# Mutations in a nanobody directed at Arabidopsis BCAT1

The target was mitochondrial branched-chain-amino-acid aminotransferase 1 (BCAT1) from Arabidopsis thaliana. The site lay across helices and neighboring loops and strands, where charged and nonpolar side chains were interspersed.

Target sequence: KIWGFRMHGTKAAASVVEEHVSGAEREDEEYADVDWDNLGFSLVRTDFMFATKSCRDGNFEQGYLSRYGNIELNPAAGILNYGQGLIEGMKAYRGEDGRVLLFRPELNAMRMKIGAERMCMHSPSVHQFIEGVKQTVLANRRWVPPPGKGSLYLRPLLFGSGASLGVAAASEYTFLVFGSPVQNYFKEGTAALNLYVEEVIPRAYLGGTGGVKAISNYGPVLEVMRRAKSRGFSDVLYLDADTGKNIEEVSAANIFLVKGNTIVTPATSGTILGGITRKSIIEIALDLGYKVEERSVPVEELKEAEEVFCTGTAAGVASVGSITFKNTRTEYKVGDGIVTQQLRSILVGIQTGSIQDTKDWVLQIA

Starting nanobody (VHH, 117 residues): EVQLLESGGGEVQPGGSLRLSCAASGFTFSLYDISWYRQAPGKQREWVSTIYTGTSNDYAESVKGRFTISRDNAKNTLYLQMSSLRAEDTAVYYCAAGHDRVQTDHWGQGTLVTVKP

Predicted starting complex, target first:
Amino acid sequence: KIWGFRMHGTKAAASVVEEHVSGAEREDEEYADVDWDNLGFSLVRTDFMFATKSCRDGNFEQGYLSRYGNIELNPAAGILNYGQGLIEGMKAYRGEDGRVLLFRPELNAMRMKIGAERMCMHSPSVHQFIEGVKQTVLANRRWVPPPGKGSLYLRPLLFGSGASLGVAAASEYTFLVFGSPVQNYFKEGTAALNLYVEEVIPRAYLGGTGGVKAISNYGPVLEVMRRAKSRGFSDVLYLDADTGKNIEEVSAANIFLVKGNTIVTPATSGTILGGITRKSIIEIALDLGYKVEERSVPVEELKEAEEVFCTGTAAGVASVGSITFKNTRTEYKVGDGIVTQQLRSILVGIQTGSIQDTKDWVLQIA
Amino acid sequence: EVQLLESGGGEVQPGGSLRLSCAASGFTFSLYDISWYRQAPGKQREWVSTIYTGTSNDYAESVKGRFTISRDNAKNTLYLQMSSLRAEDTAVYYCAAGHDRVQTDHWGQGTLVTVKP
């Protein structure tokens, strides 16, 4: 395949080389030719993606759909040279009644806007973000799995595409949305996770970017995660950088402890990503009558928990079967009839439309 | 310019009631968790109550059953209905907007509540 270069001066610093298409003219088959029973979390290329870029004043253009394809970047683009970029993660669900649903998309939009402020970037408005996501889902409707077979994972992506050699905010920003049908984020599938406590390398520190979904946060976790996986663990659990004594989160998911009728999660405090699944589980738990504590959580408290689970858009609500801290392995309740499963079932029910949405969290788009 | 402007404070007798309000502007109110905090003279600021974006709410044990938090997203206003007031409720009350009850992005200037015997 041949990549086109754009001449500088009158051309955008980044461009989509695919032709623009109208969403109304797409193929009408109900489902793509995919083995829906064997989805994981690997990239499956879909039909279309959404793109837009900032104007000189920082406002974003209306944007357009194009066929899924590679993008063209100037070698001096801010993302390539200074890591100026943000991601989001969200899912589109197909309900049993045929609806296509988004879950709390305004929170993803606001999280990207907050992250952009931290990273000195312009961002699309909440309305533009949601519109781009809707167009992407509708254009890829045949890629939204059948009910019970997974979801269409959506990757809103914002990055500095303007060229600069100095350490400076980019002159131009590109916003993209693309999707991939997915099911299991962890290779364990629905099986419980086994975590290892990482004592040496923190994920984040106060004053860093761990509280926003910056692209640059994820490269540093790869070595730590690879080492844990080579030892048979699913992932690592990080401790705070300041003291090394309090748990924070997993590589790409928040963590919760269940202690009787009390559900505990580390407070975000600027070093923990404010997960939308985390926020939603807190509210579901409160409505069910659980006591919810958002606070510092000493690593020793892991021994007191009856259940532990992780939350994230990609992972959903994932049970933890064990955590190893130093030379001690602690095991947790898993399976049916536990608090983790209760919370997961309600969340999934709301997301897929099988449980009444009393909080106006679901946006129907088809 | 984010603003949080509290009102409704004043003097009240023990057992009395007050309703505090917090008017918000300069940000998308409906997308924030909103909380009340209070600070008595010489004491550390303490959490009182939070109402989440999905309208679930939670309270400190010291005020549970006596205080009710609510929000009106159409008016960008947060409320705290205080009942059965006690001397130990005397404090400056602050509204705060943030991502959870620990990470607060924006604070109001406060409104004084005095419960006198």

All structures and binding effects described here were computed predictions, and none was measured. Each variant was compared with the template, meaning the best design up to that point. Residues are numbered sequentially along each chain, without an antibody numbering scheme, and CDR1 to CDR3 are the nanobody's binding loops.

## 1. R101->H

Binder R101 in CDR3, which hydrogen-bonded to the backbone of target V292, was changed to histidine. The result was a large predicted loss, and the template was kept. The variant could not be placed reliably on the target. Histidine is shorter than arginine and usually neutral, so reach or charge may have mattered.

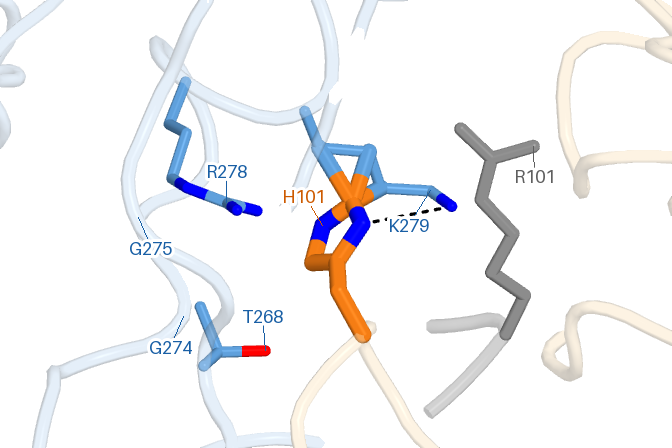
R101->H, with the old binder overlaid on the new pose, showing the old side chain in gray, the new one in orange and target T268, G274, G275, R278 and K279 in blue. Here and below, any dashes link polar atoms that lie close in one sampled model; only those that persist from model to model count as bonds in the text.

## 2. Y32->V and D100->N

Binder Y32 in CDR1, which only grazed target I114, became valine, and D100 in CDR3 became asparagine. The aspartate had hydrogen-bonded to target T268 and formed a salt bridge with target R278, although it lay near the like charge of target E294.

Together the mutations were predicted to be very harmful and were dropped. No dependable binding geometry emerged. Asparagine cannot form a salt bridge, which offered one explanation, but its effect could not be separated from that of the valine.

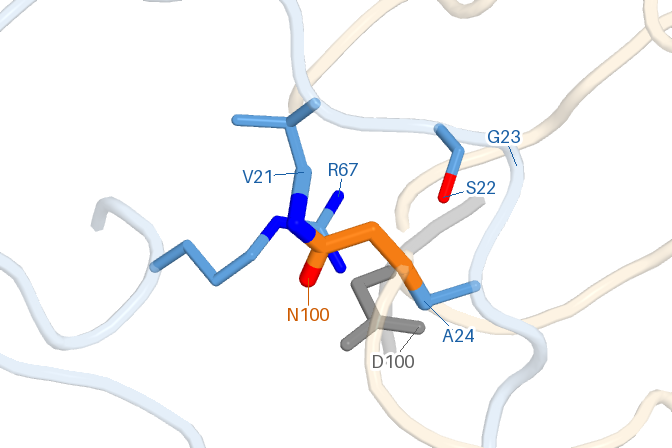
D100->N, with the old binder overlaid on the new pose, beside target V21, S22, G23, A24 and R67.

## 3. Y52->F and R101->K

Binder Y52 in CDR2 rested against target I282, E283 and L286 and hydrogen-bonded to target E294. It became phenylalanine, while binder R101, the partner of the target V292 backbone, became lysine.

A large predicted loss left the template unchanged, and the variant's position on the target was uncertain. Removal of the tyrosine hydroxyl, the arginine guanidinium group or both may have been responsible, even though such substitutions are usually called conservative.

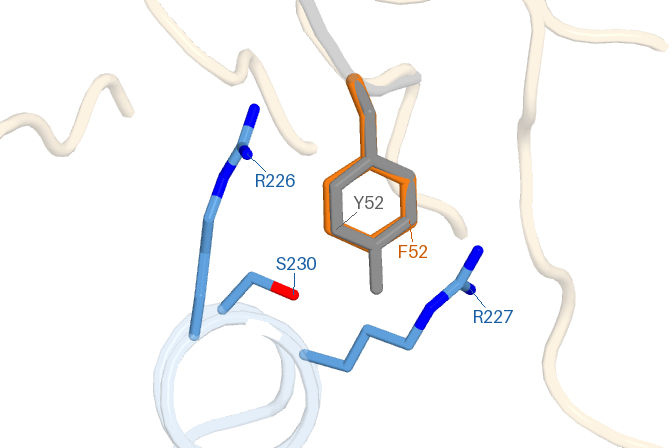
Y52->F, with the old binder overlaid on the new pose, beside target R226, R227 and S230.

## 4. H99->D

Aspartate replaced binder H99 in CDR3, whose backbone hydrogen-bonded to target K279. This mutation was predicted to be strongly harmful and was not retained. No trustworthy model of the complex resulted, but a short, charged side chain may have been poorly suited to the surroundings of this position.

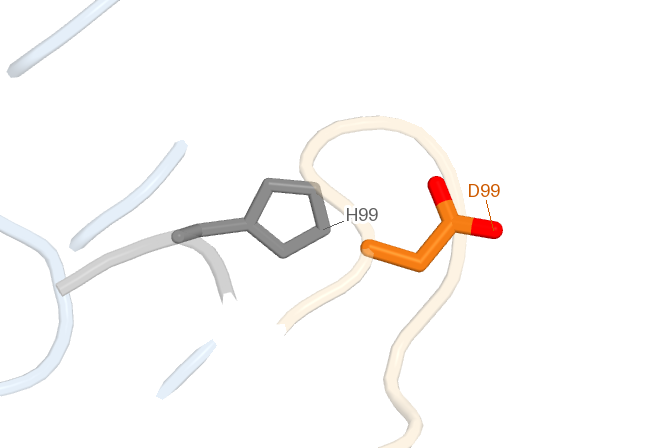
H99->D, with the old binder overlaid on the new pose.

## 5. N57->T and H99->Y

Binder N57 in CDR2, in marginal contact with target L286, became threonine. Binder H99, with its backbone hydrogen bond to target K279, became tyrosine. The pair gave a large predicted gain and entered the template.

Binder Y99 kept the backbone bond, packed against target M110, I114, G274 and K279, and hydrogen-bonded to the backbone of target G274. Binder T57 remained peripheral, and R101 lost its bond to target V292. Covering nonpolar surface with a larger aromatic ring was the likeliest source of the gain, although neither mutation was tested alone.

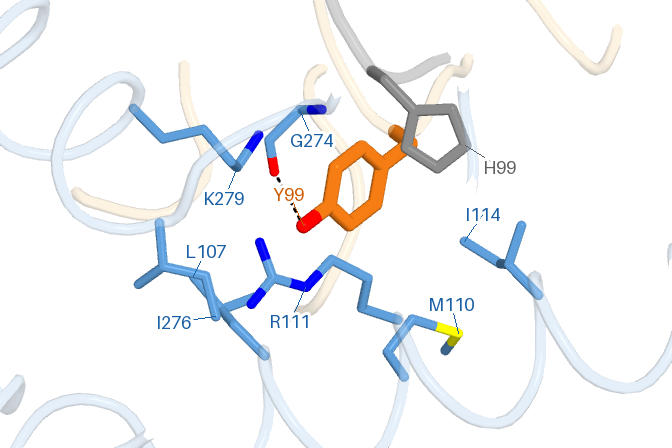
H99->Y among target L107, M110, R111, I114, G274, I276 and K279.

## 6. Y99->D

Binder Y99, lying against target M110, I114, G274 and K279, was mutated to aspartate. The predicted loss was large, so tyrosine stayed. The complex could not be modelled with confidence. As in variant 4, a small carboxylate was probably a poor match for the methionine and isoleucine, since it covers little surface and is costly to remove from water.

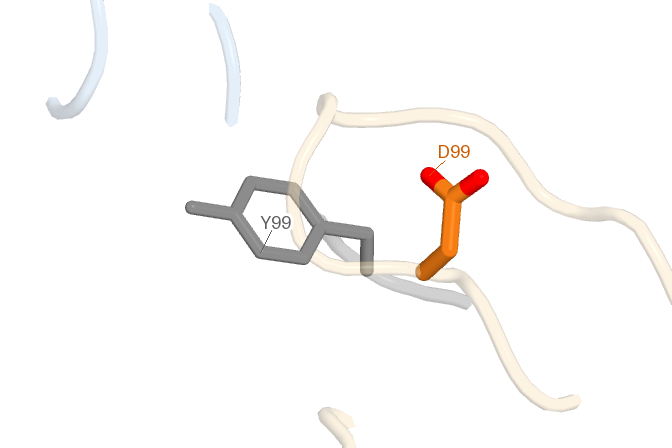
Y99->D, with the old binder overlaid on the new pose.

## 7. Y99->K

The same tyrosine, on the patch around target M110 and I114, was changed to lysine. This too was predicted to be very harmful, and the template stood. The variant had no well-defined placement. Since both charges fared badly, the patch seemed to prefer a neutral ring to a charged group of either sign.

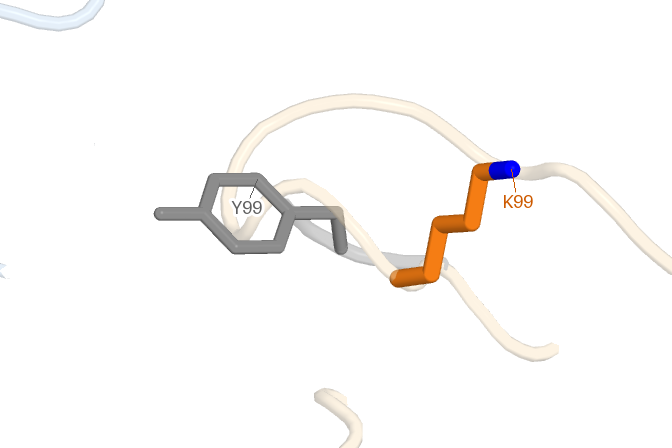
Y99->K, with the old binder overlaid on the new pose.

## 8. G54->D and T55->Y

In CDR2, binder G54 became aspartate and T55 became tyrosine. Both had hydrogen-bonded through their backbones to target E283, and the glycine also to target K359.

The variant showed a large predicted loss and was set aside. Its contacts could not be assigned reliably. The aspartate may have been repelled by target E283, or the added bulk at either position may have distorted the loop.

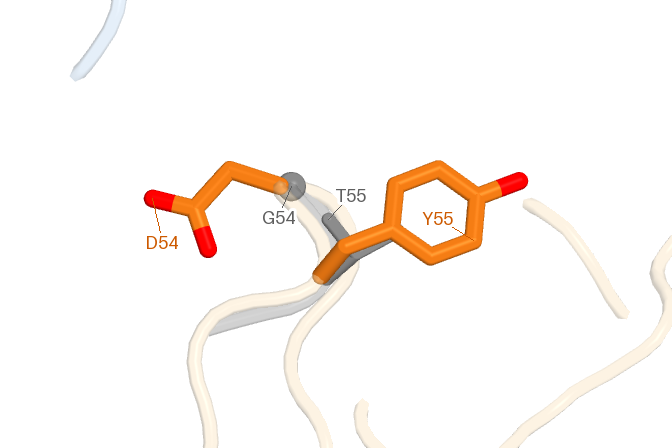
G54->D and T55->Y, with the old binder overlaid on the new pose.

## 9. Y52->R and V102->N

Arginine replaced binder Y52, which touched target I282, E283, L286 and E294. Asparagine replaced binder V102 in CDR3, which lay against target A267. The combination was predicted to be harmless but offered no clear gain, and it was not carried forward.

Binder R52 still packed against target I282 and E283 and formed a salt bridge with target E294. Binder N102 kept the contact with target A267 and hydrogen-bonded to the same glutamate. Elsewhere, binder E61 paired with target K291, while binder L31 lost contact with target M110. New polar interactions may have roughly offset lost packing, including that on target L286.

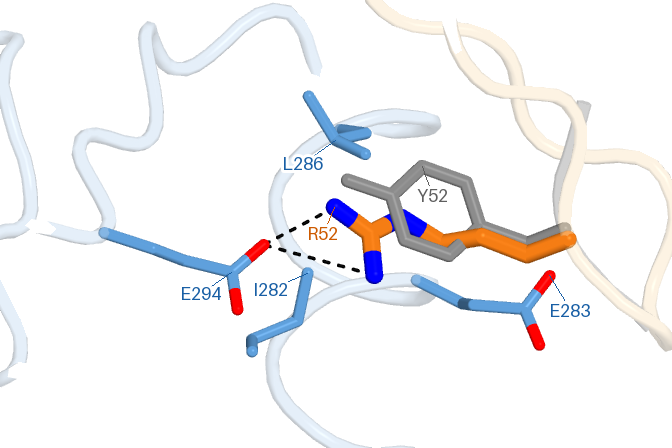
Y52->R beside target I282, E283, L286 and E294.

## 10. T55->G and V102->H

Binder T55, whose backbone bonded to target E283, became glycine, and binder V102, next to target A267, became histidine. A slight predicted gain brought both mutations into the template.

Binder G55 preserved the backbone bond, which suggested that the threonine side chain was dispensable. Binder H102 spanned target A267 and E294 and hydrogen-bonded to the latter's backbone. Binder Y99 also exchanged its contacts with target G274 for a bond to the backbone of target L107. The histidine's greater reach may have helped, but its contribution was not isolated.

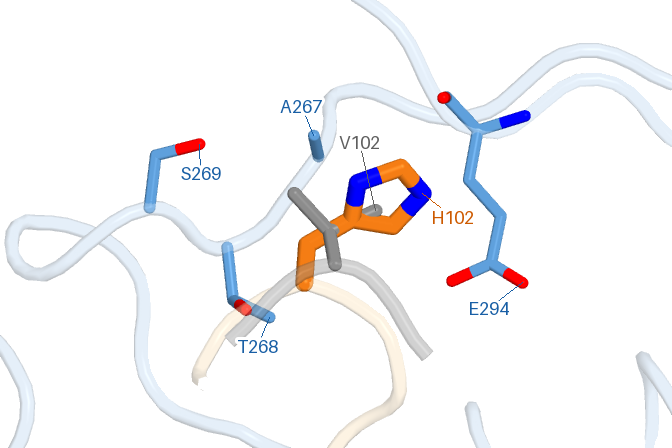
V102->H beside target A267, T268, S269 and E294.

## 11. D58->V

Binder D58 in CDR2, which leaned on target L286, was changed to valine. Predicted binding was essentially unchanged, and the template kept its aspartate. The valine touched the same leucine, while small contact gains and losses appeared elsewhere. A more hydrophobic side chain apparently added little here.

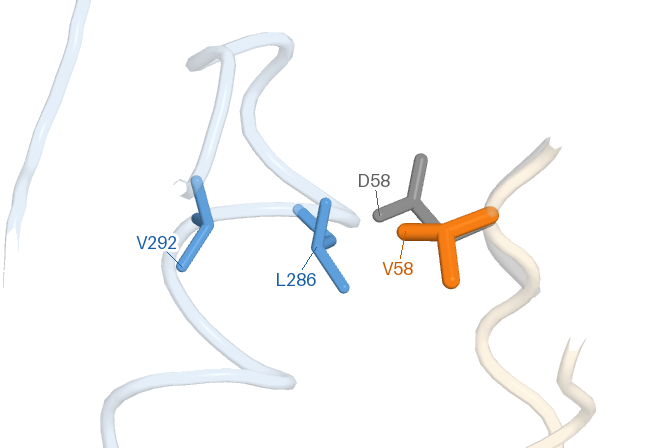
D58->V beside target L286 and V292.

## 12. Y32->I

Isoleucine replaced binder Y32, which in this template packed against target M110. The mutation was predicted to be slightly harmful and was not adopted. Binder I32 only brushed the methionine and, among other shifts, binder D100 lost its salt bridge with target R278. The shorter, branched side chain probably reached the target helix less well than the ring had.

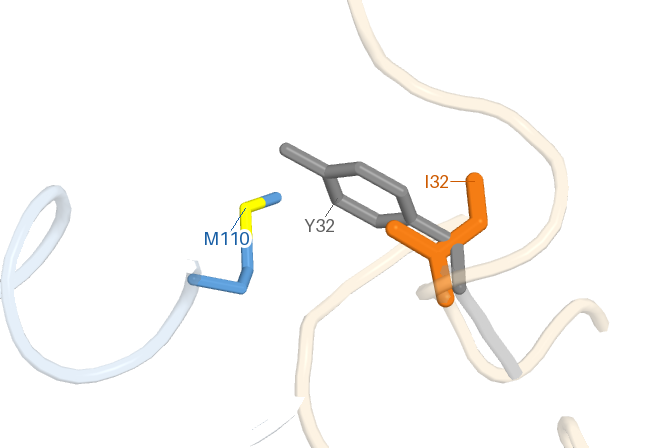
Y32->I beside target M110.

## 13. D58->N

Binder D58, still against target L286, was mutated to asparagine. This change was predicted to be helpful, and the variant became the template.

Binder N58 retained the leucine contact and added a hydrogen bond to the backbone of target V292. Binder Y99 and R101 also gained packing against target G274 and E294, respectively. An amide can donate a hydrogen bond to a backbone carbonyl, which neither a carboxylate nor a valine side chain can do. That probably explained why merely removing the charge in variant 11 had made little difference.

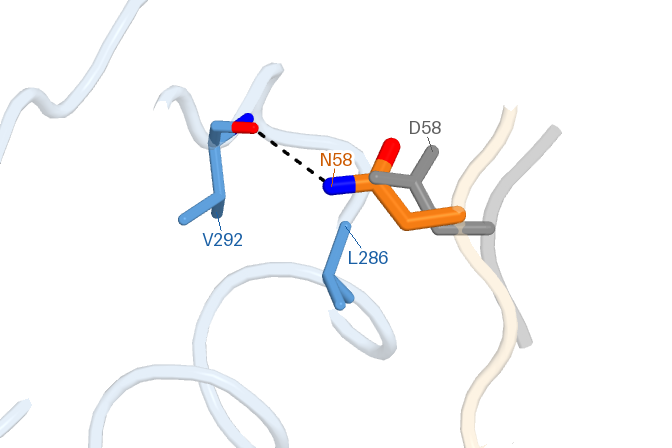
D58->N beside target L286 and V292.

## 14. D100->K and Q103->F

Binder D100, which hydrogen-bonded to target T268 and paired with target R278, became lysine. Binder Q103 in CDR3, also against target T268, became phenylalanine. The outcome was a large predicted loss, and neither mutation was kept.

Binder K100 found no consistent partner, while F103 lay against target L206 and G207. Binder Y99 lost its packing on target M110 and its backbone bond to target K279. Charge reversal beside the target arginine, the new aromatic ring or both may have displaced CDR3.

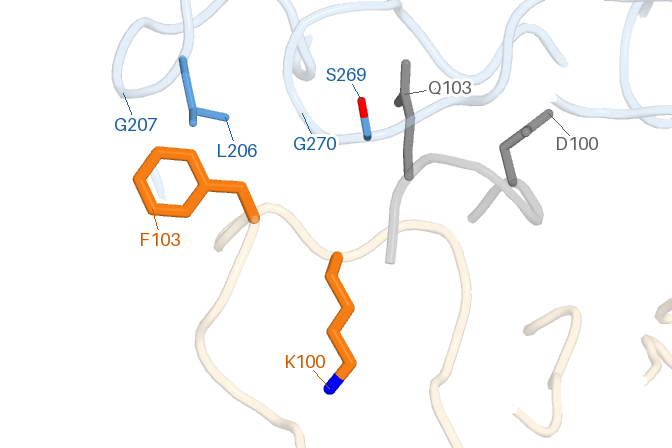
D100->K and Q103->F, with the old binder overlaid on the new pose, beside target L206, G207, S269 and G270.

## The resulting design

Variant 13 was the best overall. It carried T55->G, N57->T, D58->N, H99->Y and V102->H, had a confidently modelled interface, and represented a large predicted gain over the start.

Final sequence: EVQLLESGGGEVQPGGSLRLSCAASGFTFSLYDISWYRQAPGKQREWVSTIYTGGSTNYAESVKGRFTISRDNAKNTLYLQMSSLRAEDTAVYYCAAGYDRHQTDHWGQGTLVTVKP

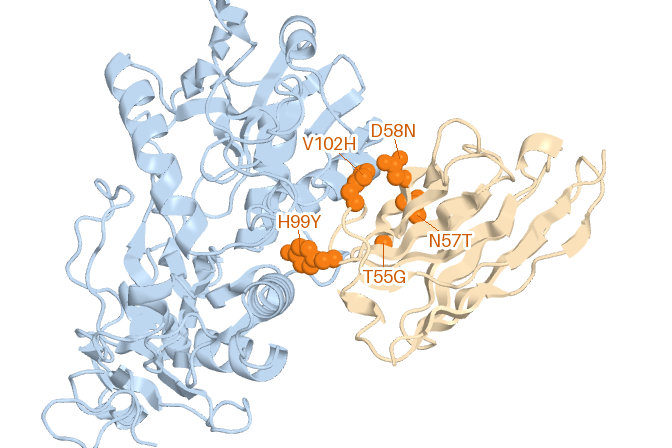
The final complex, with the target in pale blue, the binder in pale orange and side chains that differ from the start as orange spheres.

## What the predictions favored

In CDR3, the predictions favored tyrosine at binder position 99, covering the patch around target L107, M110 and I114. Next to it, they favored an acidic residue at 100 facing target T268 and R278, although that position was only ever mutated together with another. Binder R101 paired with target E294 in the final design, and H102 packed alongside, with weaker evidence for its benefit.

In CDR2, the preferred arrangement was a compact stretch of binder G54, G55 and S56, hydrogen-bonded around target E283. Binder position 52 appeared to suit a long side chain able to pack on the helix and offer a polar tip to target E294. At binder position 58, an amide that bonded to the target V292 backbone did best. In CDR1, tyrosine at 32 was mildly preferred to isoleucine against target M110.

The changes to avoid in the binder, by these predictions, were a charged residue at 99 and histidine at 101. Paired mutations also argued, less directly, against removing the acid at 100, enlarging 54 and 55 together, and combining phenylalanine at 52 with lysine at 101.